Designing an antibody Fv against a matrin-type domain-containing protein

The target was a matrin-type domain-containing protein from Aegilops tauschii subsp. strangulata, possibly a single domain of it: SCQEFKCEICGNHSYWGRRAYERHFKEWRHQHGMRCLGIPNTKNFNEITSIKEATALWERIQAKQGQNKWRPDLEEEYEDKDGNIYNKKTYTDLQRQGLI

The starting Fv, with its heavy chain (HC) and light chain (LC) each numbered sequentially, was: VH: DVQLQESGPSLVKPSQTLSLTCSVTGDSITSDVWSWIRKFPGNRLEYMGYVESPDSTYYNPSLKSRISITRDTSKNQYYLDLNSVTTEDTATYYCANFFLSYWGQGTLVTVSA VL: DIVLTQSPATLSVTPGNSVSLSCRASQSILLAVHWYQQKSHESPRLLIKYATESVSGIPSRFRGRGRGTRFRLSINSVETEDFGMYFCQQMLQLPLTFGGGTKLEIK

The predicted pose of the binder on its target:
Amino acid sequence: SCQEFKCEICGNHSYWGRRAYERHFKEWRHQHGMRCLGIPNTKNFNEITSIKEATALWERIQAKQGQNKWRPDLEEEYEDKDGNIYNKKTYTDLQRQGLI
Amino acid sequence: DVQLQESGPSLVKPSQTLSLTCSVTGDSITSDVWSWIRKFPGNRLEYMGYVESPDSTYYNPSLKSRISITRDTSKNQYYLDLNSVTTEDTATYYCANFFLSYWGQGTLVTVSA
Amino acid sequence: DIVLTQSPATLSVTPGNSVSLSCRASQSILLAVHWYQQKSHESPRLLIKYATESVSGIPSRFRGRGRGTRFRLSINSVETEDFGMYFCQQMLQLPLTFGGGTKLEIK
């Protein structure tokens, strides 16, 4: 009988048997999922199927290597009723103050 | 370079089956996951489904059980069968890979009595 | 299904000017958005993948940005060949879905 392995990064896709599970970390579904998270699919992430764990590990790797390059093109954007664009901090602050 | 080309009838009568072929050149059909997409009059695009292997397919629930997508590795082709068509199925049909980075030229299929 | 809402529906621009096209998702799609151009009588052409990644053969004036639910495609110094339809498309969840499109036209 084949044991079922699920991968959250692959959208909870099921892999049947240890061999299929171990190979899937290099296959298109997993690579795609990691790309959606913005995380490079390196060997450091083998055996990680949790989005939370992958994200936490990636943050630690970036902090350790001093590679916290600011990427304004990847920041979340928030828009008020007048079409003005803010980052999360500014939007939250203005909303809390009742200014938007 | 990967190229995709749709072929099949341009006119289908209501209640019949719409059958299209996508010919893939420049790569093996087993090296990717292959999709069908259609574009309705008015510029609305709809993802129809994909085939990865005989046992790994996906069909958009909006098409219910009317759709079948299959492939033939010896001919390097994959196919769309859409049953019981109505005039609402009139659209330009495209084949593409899963990530939608390679598209065929599209073929207009009109469903009319 | 994840709904993508593109705005504006039509954008008129004089060649040489820059524009920004918006795509909003009904729920977070992380970085899983692709952008396409479709000119009259042509198939869609992939411009940007995974929100910000460039595609080989696409002019650098096309830039993507955003994550989560709000995304934009920028075209710096619009050229005459850029007029046509632009679609965003989400790749996070099946069925894959497309925005309704933005028509970029000459002013």

All structures and outcomes described here were predicted by computation, and none was measured in an experiment.

Trial 1. The starting design, as the current lead, received HC Val33 to Ser and LC Tyr50 to Ile. The valine had rested against target Trp28, while the tyrosine had hydrogen-bonded to target His32 and packed against His32 and Arg35. The calculation strongly disfavored the pair. No reliable binding arrangement emerged, perhaps because both smaller side chains gave up packing.

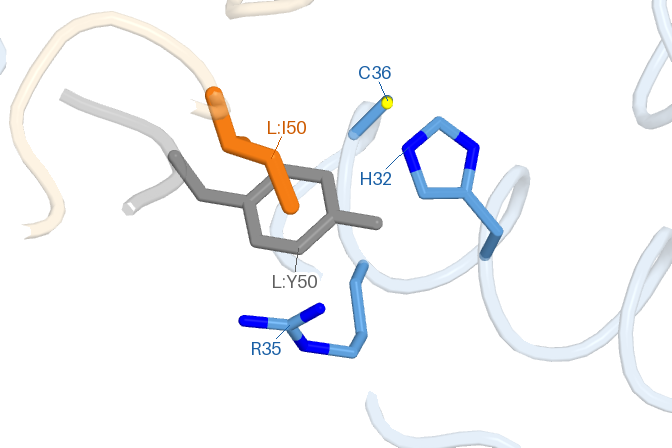
LC Tyr50 to Ile, with the old side chain in gray, the new one in orange, and target His32, Arg35 and Cys36 in blue. Dashes in these pictures mark polar contacts in a single prediction; the discussion ignores those that don't recur across predictions.

Trial 2. LC Leu30 to Ile and LC Leu92 to Pro changed two residues that touched target Cys36. This variant was heavily disfavored, and the complex could not be modelled with confidence. Proline may have distorted CDR-L3, but its effect was not separated from the isoleucine's.

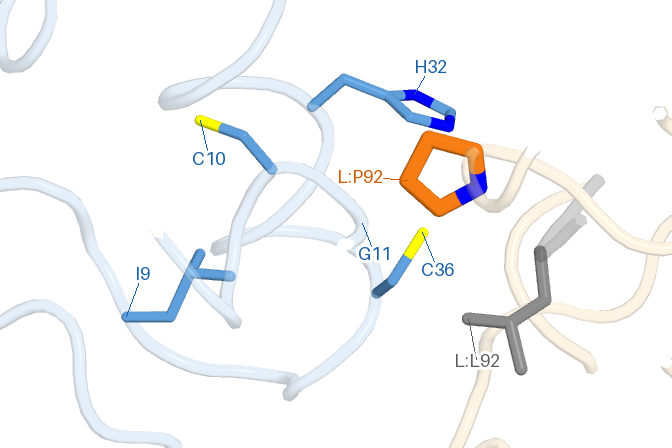
LC Leu92 to Pro, with target Ile9, Cys10, Gly11, His32 and Cys36.

Trial 3. HC Phe98 to His replaced a CDR-H3 ring lying against target Trp28. The calculation was indifferent, and the current lead stayed. Histidine kept the contact, suggesting that the position did not specifically need phenylalanine.

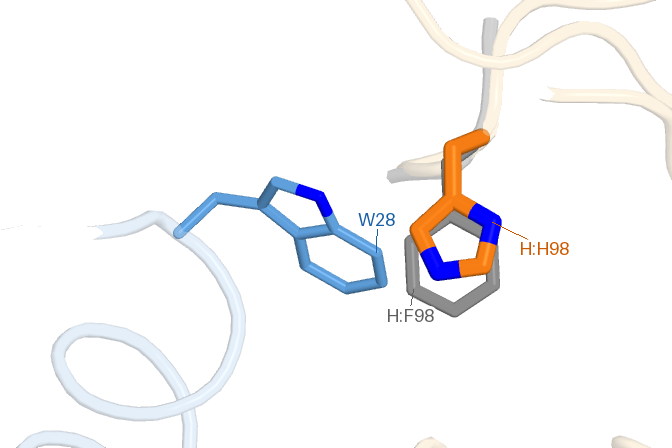
HC Phe98 to His beside target Trp28.

Trial 4. HC Glu52 to Tyr was paired with LC Lys49 to Val. The glutamate had formed a salt bridge with target Arg29 and both packed against and hydrogen-bonded to Trp28; the lysine had sat near the like charge of target Arg35. The combination was disfavored. Tyrosine made no lasting contact and valine only grazed Arg35, so losing the glutamate's interactions probably outweighed any relief of repulsion.

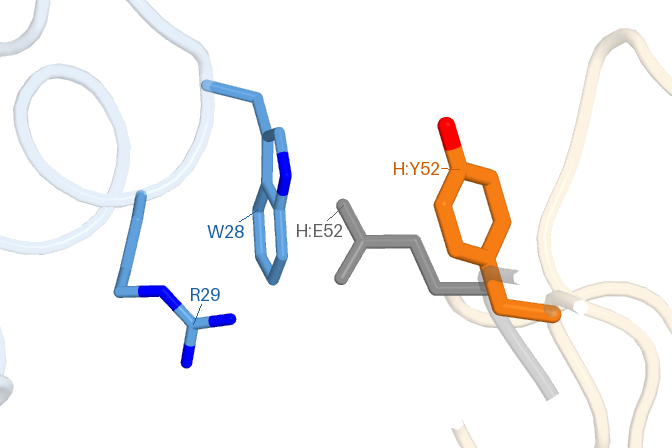
HC Glu52 to Tyr, with target Trp28 and Arg29.

Trial 5. LC Leu30 to Ile altered a contact with target Cys36, and LC Glu53 to Gln altered the salt-bridge partner of target Arg35. Together they were strongly disfavored by the calculation. Isoleucine met target Leu37 instead, glutamine found no steady partner, and LC Arg65 lost its hydrogen bond to the backbone of target Pro72. Removing the charge that complemented Arg35 was one plausible cause.

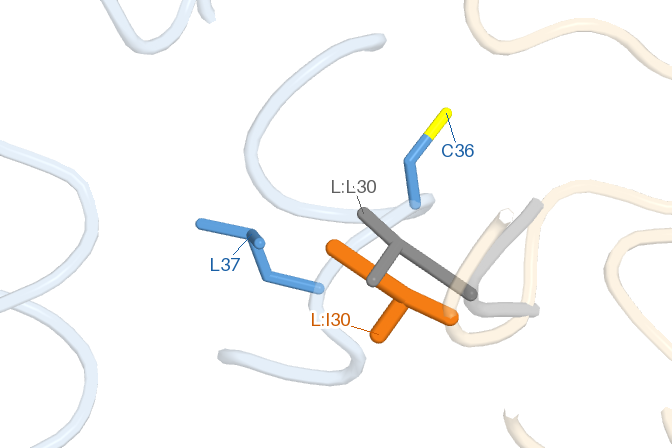
LC Leu30 to Ile near target Cys36 and Leu37.

Trial 6. The mutations were HC Phe99 to Gln and LC Leu92 to Ser. The phenylalanine had spanned target Trp28 and His32, and the leucine had touched target Cys36. The calculation disfavored the result. Glutamine only brushed His32, serine held no contact, and LC Leu30 also left Cys36. The polar replacements presumably covered this surface less well.

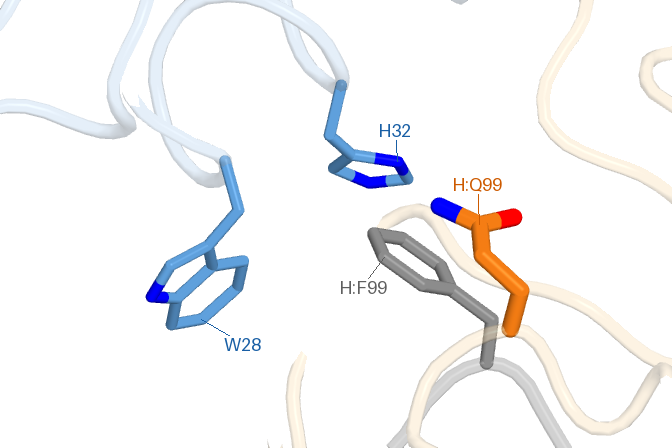
HC Phe99 to Gln, with target Trp28 and His32.

Trial 7. HC Phe98 to Val and LC Leu30 to Tyr replaced neighbors of target Trp28 and Cys36, respectively. Favored by the calculation, this variant became the current lead. Valine still packed against Trp28, while tyrosine reached target Leu37 and Ile51. At Cys36, LC Tyr50 gained a contact and LC Leu92 lost one. The new ring's reach across two hydrophobic residues was a likely benefit, although neither mutation was tested alone.

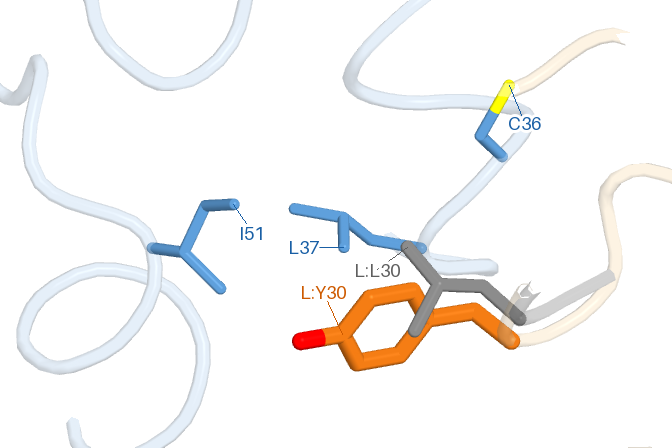
LC Leu30 to Tyr, with target Cys36, Leu37 and Ile51.

Trial 8. LC Tyr30 to Ile came with LC Met91 to Arg. The tyrosine had covered target Leu37 and Ile51, and the methionine had held target His32 through packing and a backbone hydrogen bond. The pair was disfavored. Arginine preserved both interactions, but isoleucine reached only Leu37. The cost may have come from losing Ile51, from the added charge, or from both.

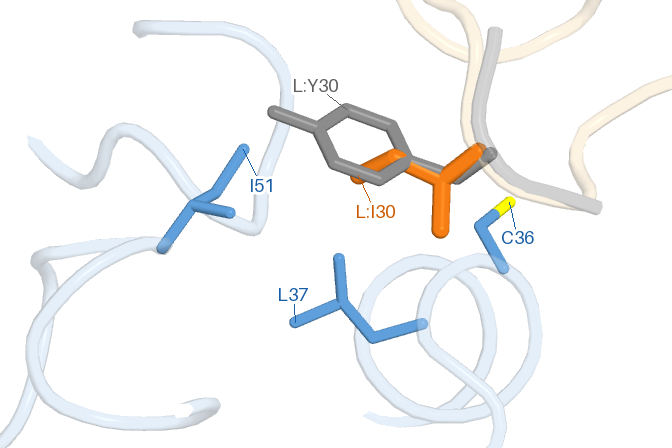
LC Tyr30 to Ile, with target Cys36, Leu37 and Ile51.

Trial 9. HC Phe99 to Ile changed only the residue spanning target Trp28 and His32. The calculation disfavored it. Isoleucine lost Trp28 and scarcely met His32, which suggested that hydrophobicity was insufficient without the reach of a larger side chain.

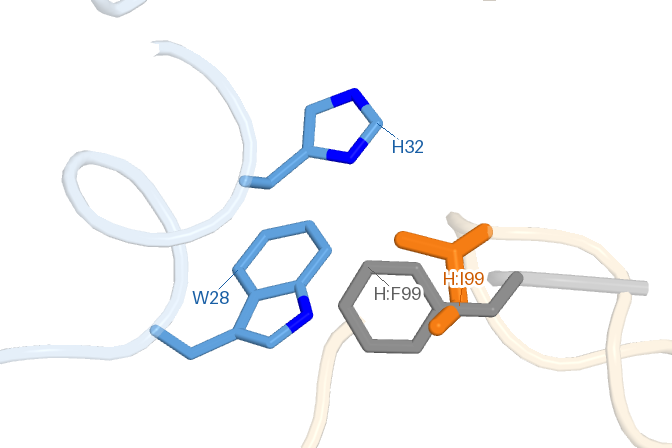
HC Phe99 to Ile near target Trp28 and His32.

Trial 10. LC Tyr50 to Phe removed the hydroxyl from a residue that hydrogen-bonded to target His32 and packed against His32, Arg35 and Cys36. The mutation was neither favored nor disfavored, and it was not kept. The hydrogen bond disappeared while all the packing remained, so the ring appeared to matter more than the hydroxyl.

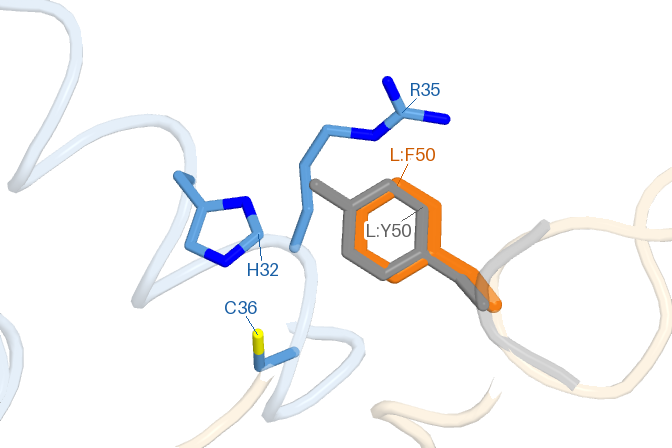
LC Tyr50 to Phe beside target His32, Arg35 and Cys36.

Trial 11. HC Glu52 to Lys reversed the charge of the residue that hydrogen-bonded to target Trp28 and paired with Arg29. This single mutation was strongly disfavored. No trustworthy complex was predicted, plausibly because attraction to Arg29 had turned into repulsion.

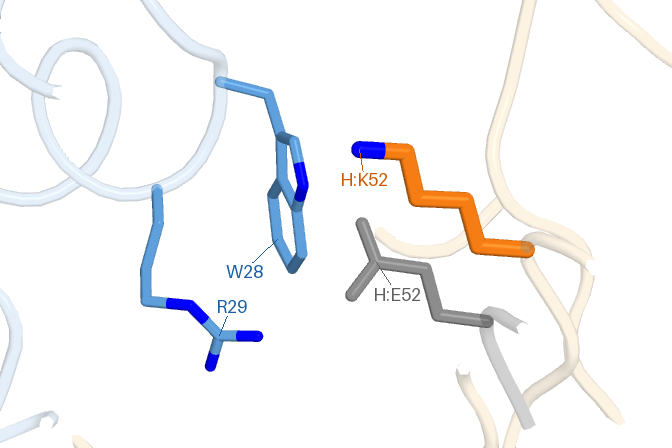
HC Glu52 to Lys, with target Trp28 and Arg29.

Trial 12. LC Tyr30 to Arg and LC Leu31 to Glu changed adjacent CDR-L1 residues. The tyrosine had contacted target Leu37 and Ile51; the leucine had touched target Leu74 and shared a backbone hydrogen bond with Cys36. The calculation disfavored the variant by a wide margin and could not place it confidently on the target. Charged side chains were probably ill suited to this hydrophobic patch.

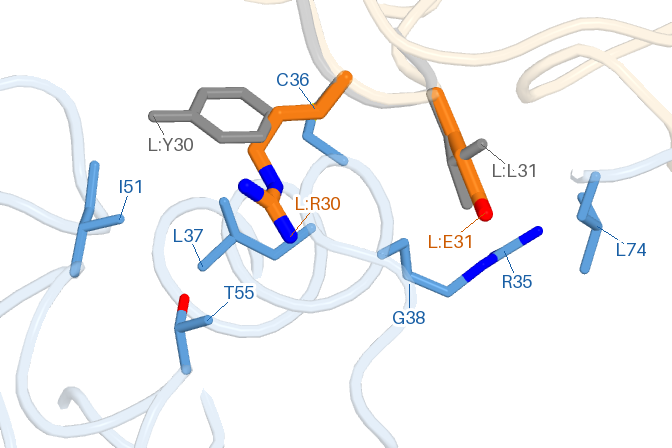
LC Tyr30 to Arg and LC Leu31 to Glu, overlaid on the current lead's pose, with target residues including Cys36, Leu37, Ile51 and Leu74.

Trial 13. LC Tyr30 to Pro and LC Leu31 to Phe revisited the same partners of target Leu37, Ile51, Cys36 and Leu74. These mutations were disfavored. Phenylalanine kept the leucine's contacts and added target Leu37 and Gly38, but proline missed Ile51, and LC Arg67 lost its hydrogen bond to the Leu74 backbone. The extra packing apparently did not compensate.

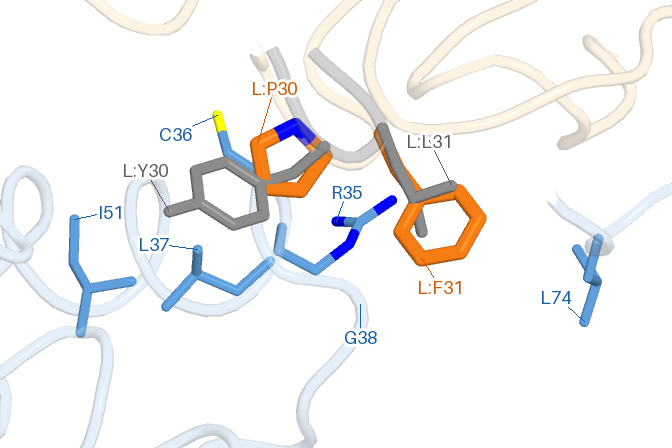
LC Tyr30 to Pro and LC Leu31 to Phe, with target residues including Leu37, Gly38, Ile51 and Leu74.

Trial 14. HC Glu52 to Arg replaced the partner of target Trp28 and Arg29, while LC Lys49 to Leu removed the positive charge near target Arg35. The calculation strongly disfavored this pairing. The salt bridge vanished, leaving arginine in marginal contact with Trp28, and leucine only skimmed Arg35. As in trial 11, a positive charge facing Arg29 was the likely problem.

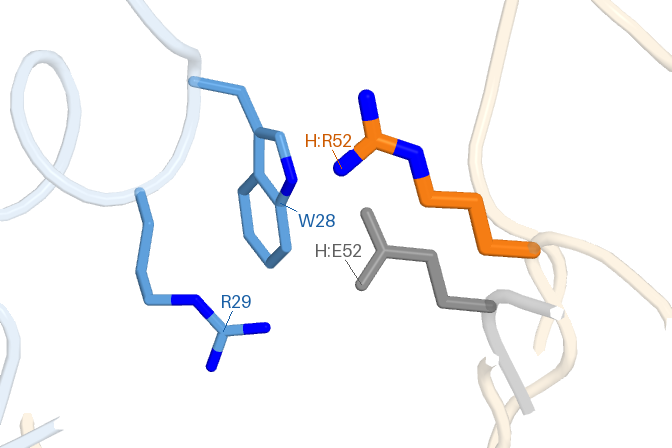
HC Glu52 to Arg, with target Trp28 and Arg29.

Trial 15. LC Leu96 to Tyr enlarged a CDR-L3 residue that had no consistent contact with the target. The calculation favored the mutation, and it joined the current lead. Tyrosine lightly touched target Trp28 and His32, and HC Tyr50 gained packing against Trp28. The ring may have filled space or supported its neighbors, though such light contacts did not fully explain the gain.

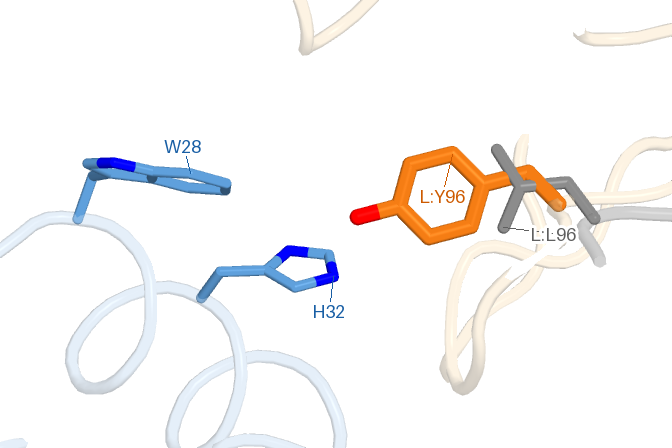
LC Leu96 to Tyr near target Trp28 and His32.

Trial 16. LC Tyr50 to Arg exchanged the ring lying against target His32, Arg35 and Cys36 for a flexible, charged chain. It was heavily disfavored by the calculation. Arginine still packed against Arg35 and Cys36, but it lost His32 and brought its charge close to that of Arg35. Both changes probably contributed.

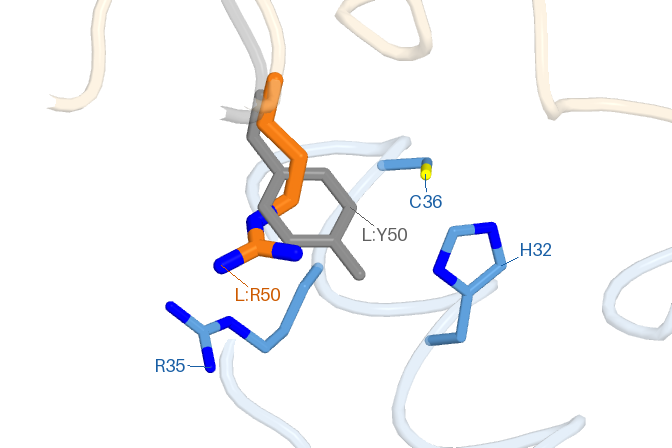
LC Tyr50 to Arg, with target His32, Arg35 and Cys36.

Trial 17. HC Phe99 to Met and LC Tyr50 to Ser replaced the ring on target Trp28 and His32 and the ring on target His32, Arg35 and Cys36. The variant was disfavored relative to the current lead. Methionine retained both contacts, whereas serine kept only Arg35. That pointed toward serine as the main cost, without showing that methionine was harmless.

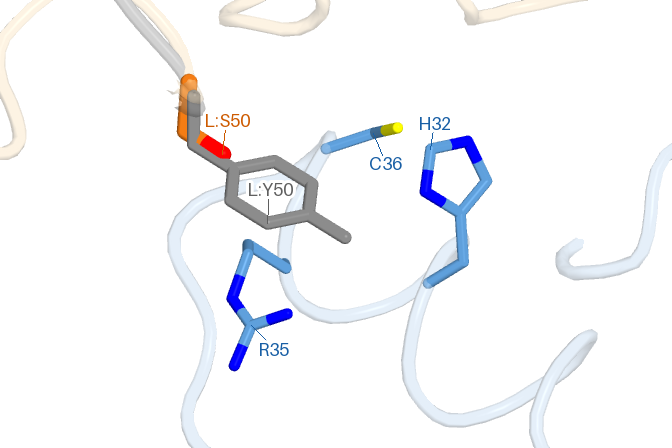
LC Tyr50 to Ser, with target His32, Arg35 and Cys36.

Trial 18. HC Ser56 to Lys accompanied LC Met91 to Leu. The serine had hydrogen-bonded to target Arg29, and the methionine had engaged target His32 through its side chain and backbone. The calculation favored the pair, and both were kept. Lysine made no persistent contact, while leucine preserved the packing and backbone hydrogen bond. The less flexible leucine may have fitted better, but the contacts did not explain the gain or assign it to either mutation.

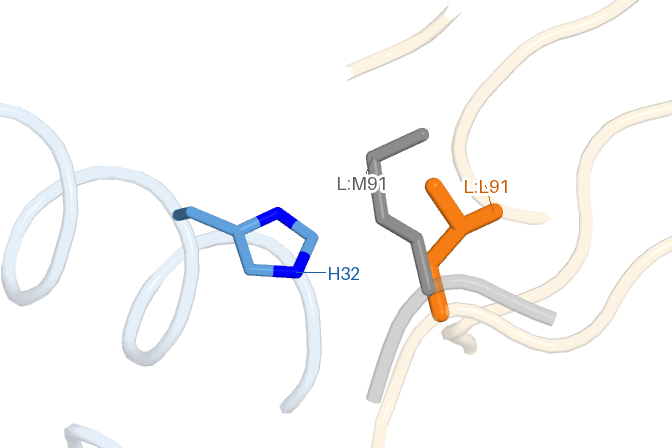
LC Met91 to Leu beside target His32.

The best design overall came from trial 18 and carried HC Ser56 to Lys, HC Phe98 to Val, LC Leu30 to Tyr, LC Met91 to Leu and LC Leu96 to Tyr. The calculation strongly favored it over the start and modelled its interface confidently. Its sequence was: VH: DVQLQESGPSLVKPSQTLSLTCSVTGDSITSDVWSWIRKFPGNRLEYMGYVESPDKTYYNPSLKSRISITRDTSKNQYYLDLNSVTTEDTATYYCANVFLSYWGQGTLVTVSA VL: DIVLTQSPATLSVTPGNSVSLSCRASQSIYLAVHWYQQKSHESPRLLIKYATESVSGIPSRFRGRGRGTRFRLSINSVETEDFGMYFCQQLLQLPYTFGGGTKLEIK

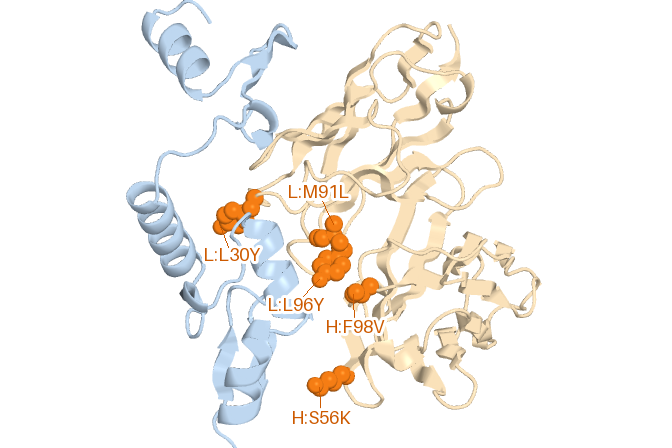
The whole final complex, with the target in pale blue, the binder in pale orange and the side chains that differ from the start as orange spheres.

Overall, the predictions favored a binder that covered the target surface from Trp28 to Leu37 with large, mostly aromatic side chains. They preferred phenylalanine at HC 99 against target Trp28 and His32, tyrosine or phenylalanine at LC 50 against His32, Arg35 and Cys36, and tyrosine over leucine at LC 96. Tyrosine at LC 30, reaching target Leu37 and Ile51, and leucine at LC 91 belonged to favored pairs of mutations. HC 98 was more tolerant, with phenylalanine, histidine and valine all contacting Trp28.

The favored designs also matched target arginines with acids, placing HC Glu52 at Arg29 and LC Glu53 at Arg35. They retained LC Leu31 against target Leu74, along with an LC framework patch, never mutated, in which Arg65, Gly66, Arg67 and Arg70 engaged the acidic target stretch from Pro72 to Glu79. The predictions argued most clearly against positive charge at HC 52 or LC 50. They also disfavored variants that put charges at LC 30 and 31 together, placed proline at LC 30 or 92, or gave up the rings at HC 99 and LC 50.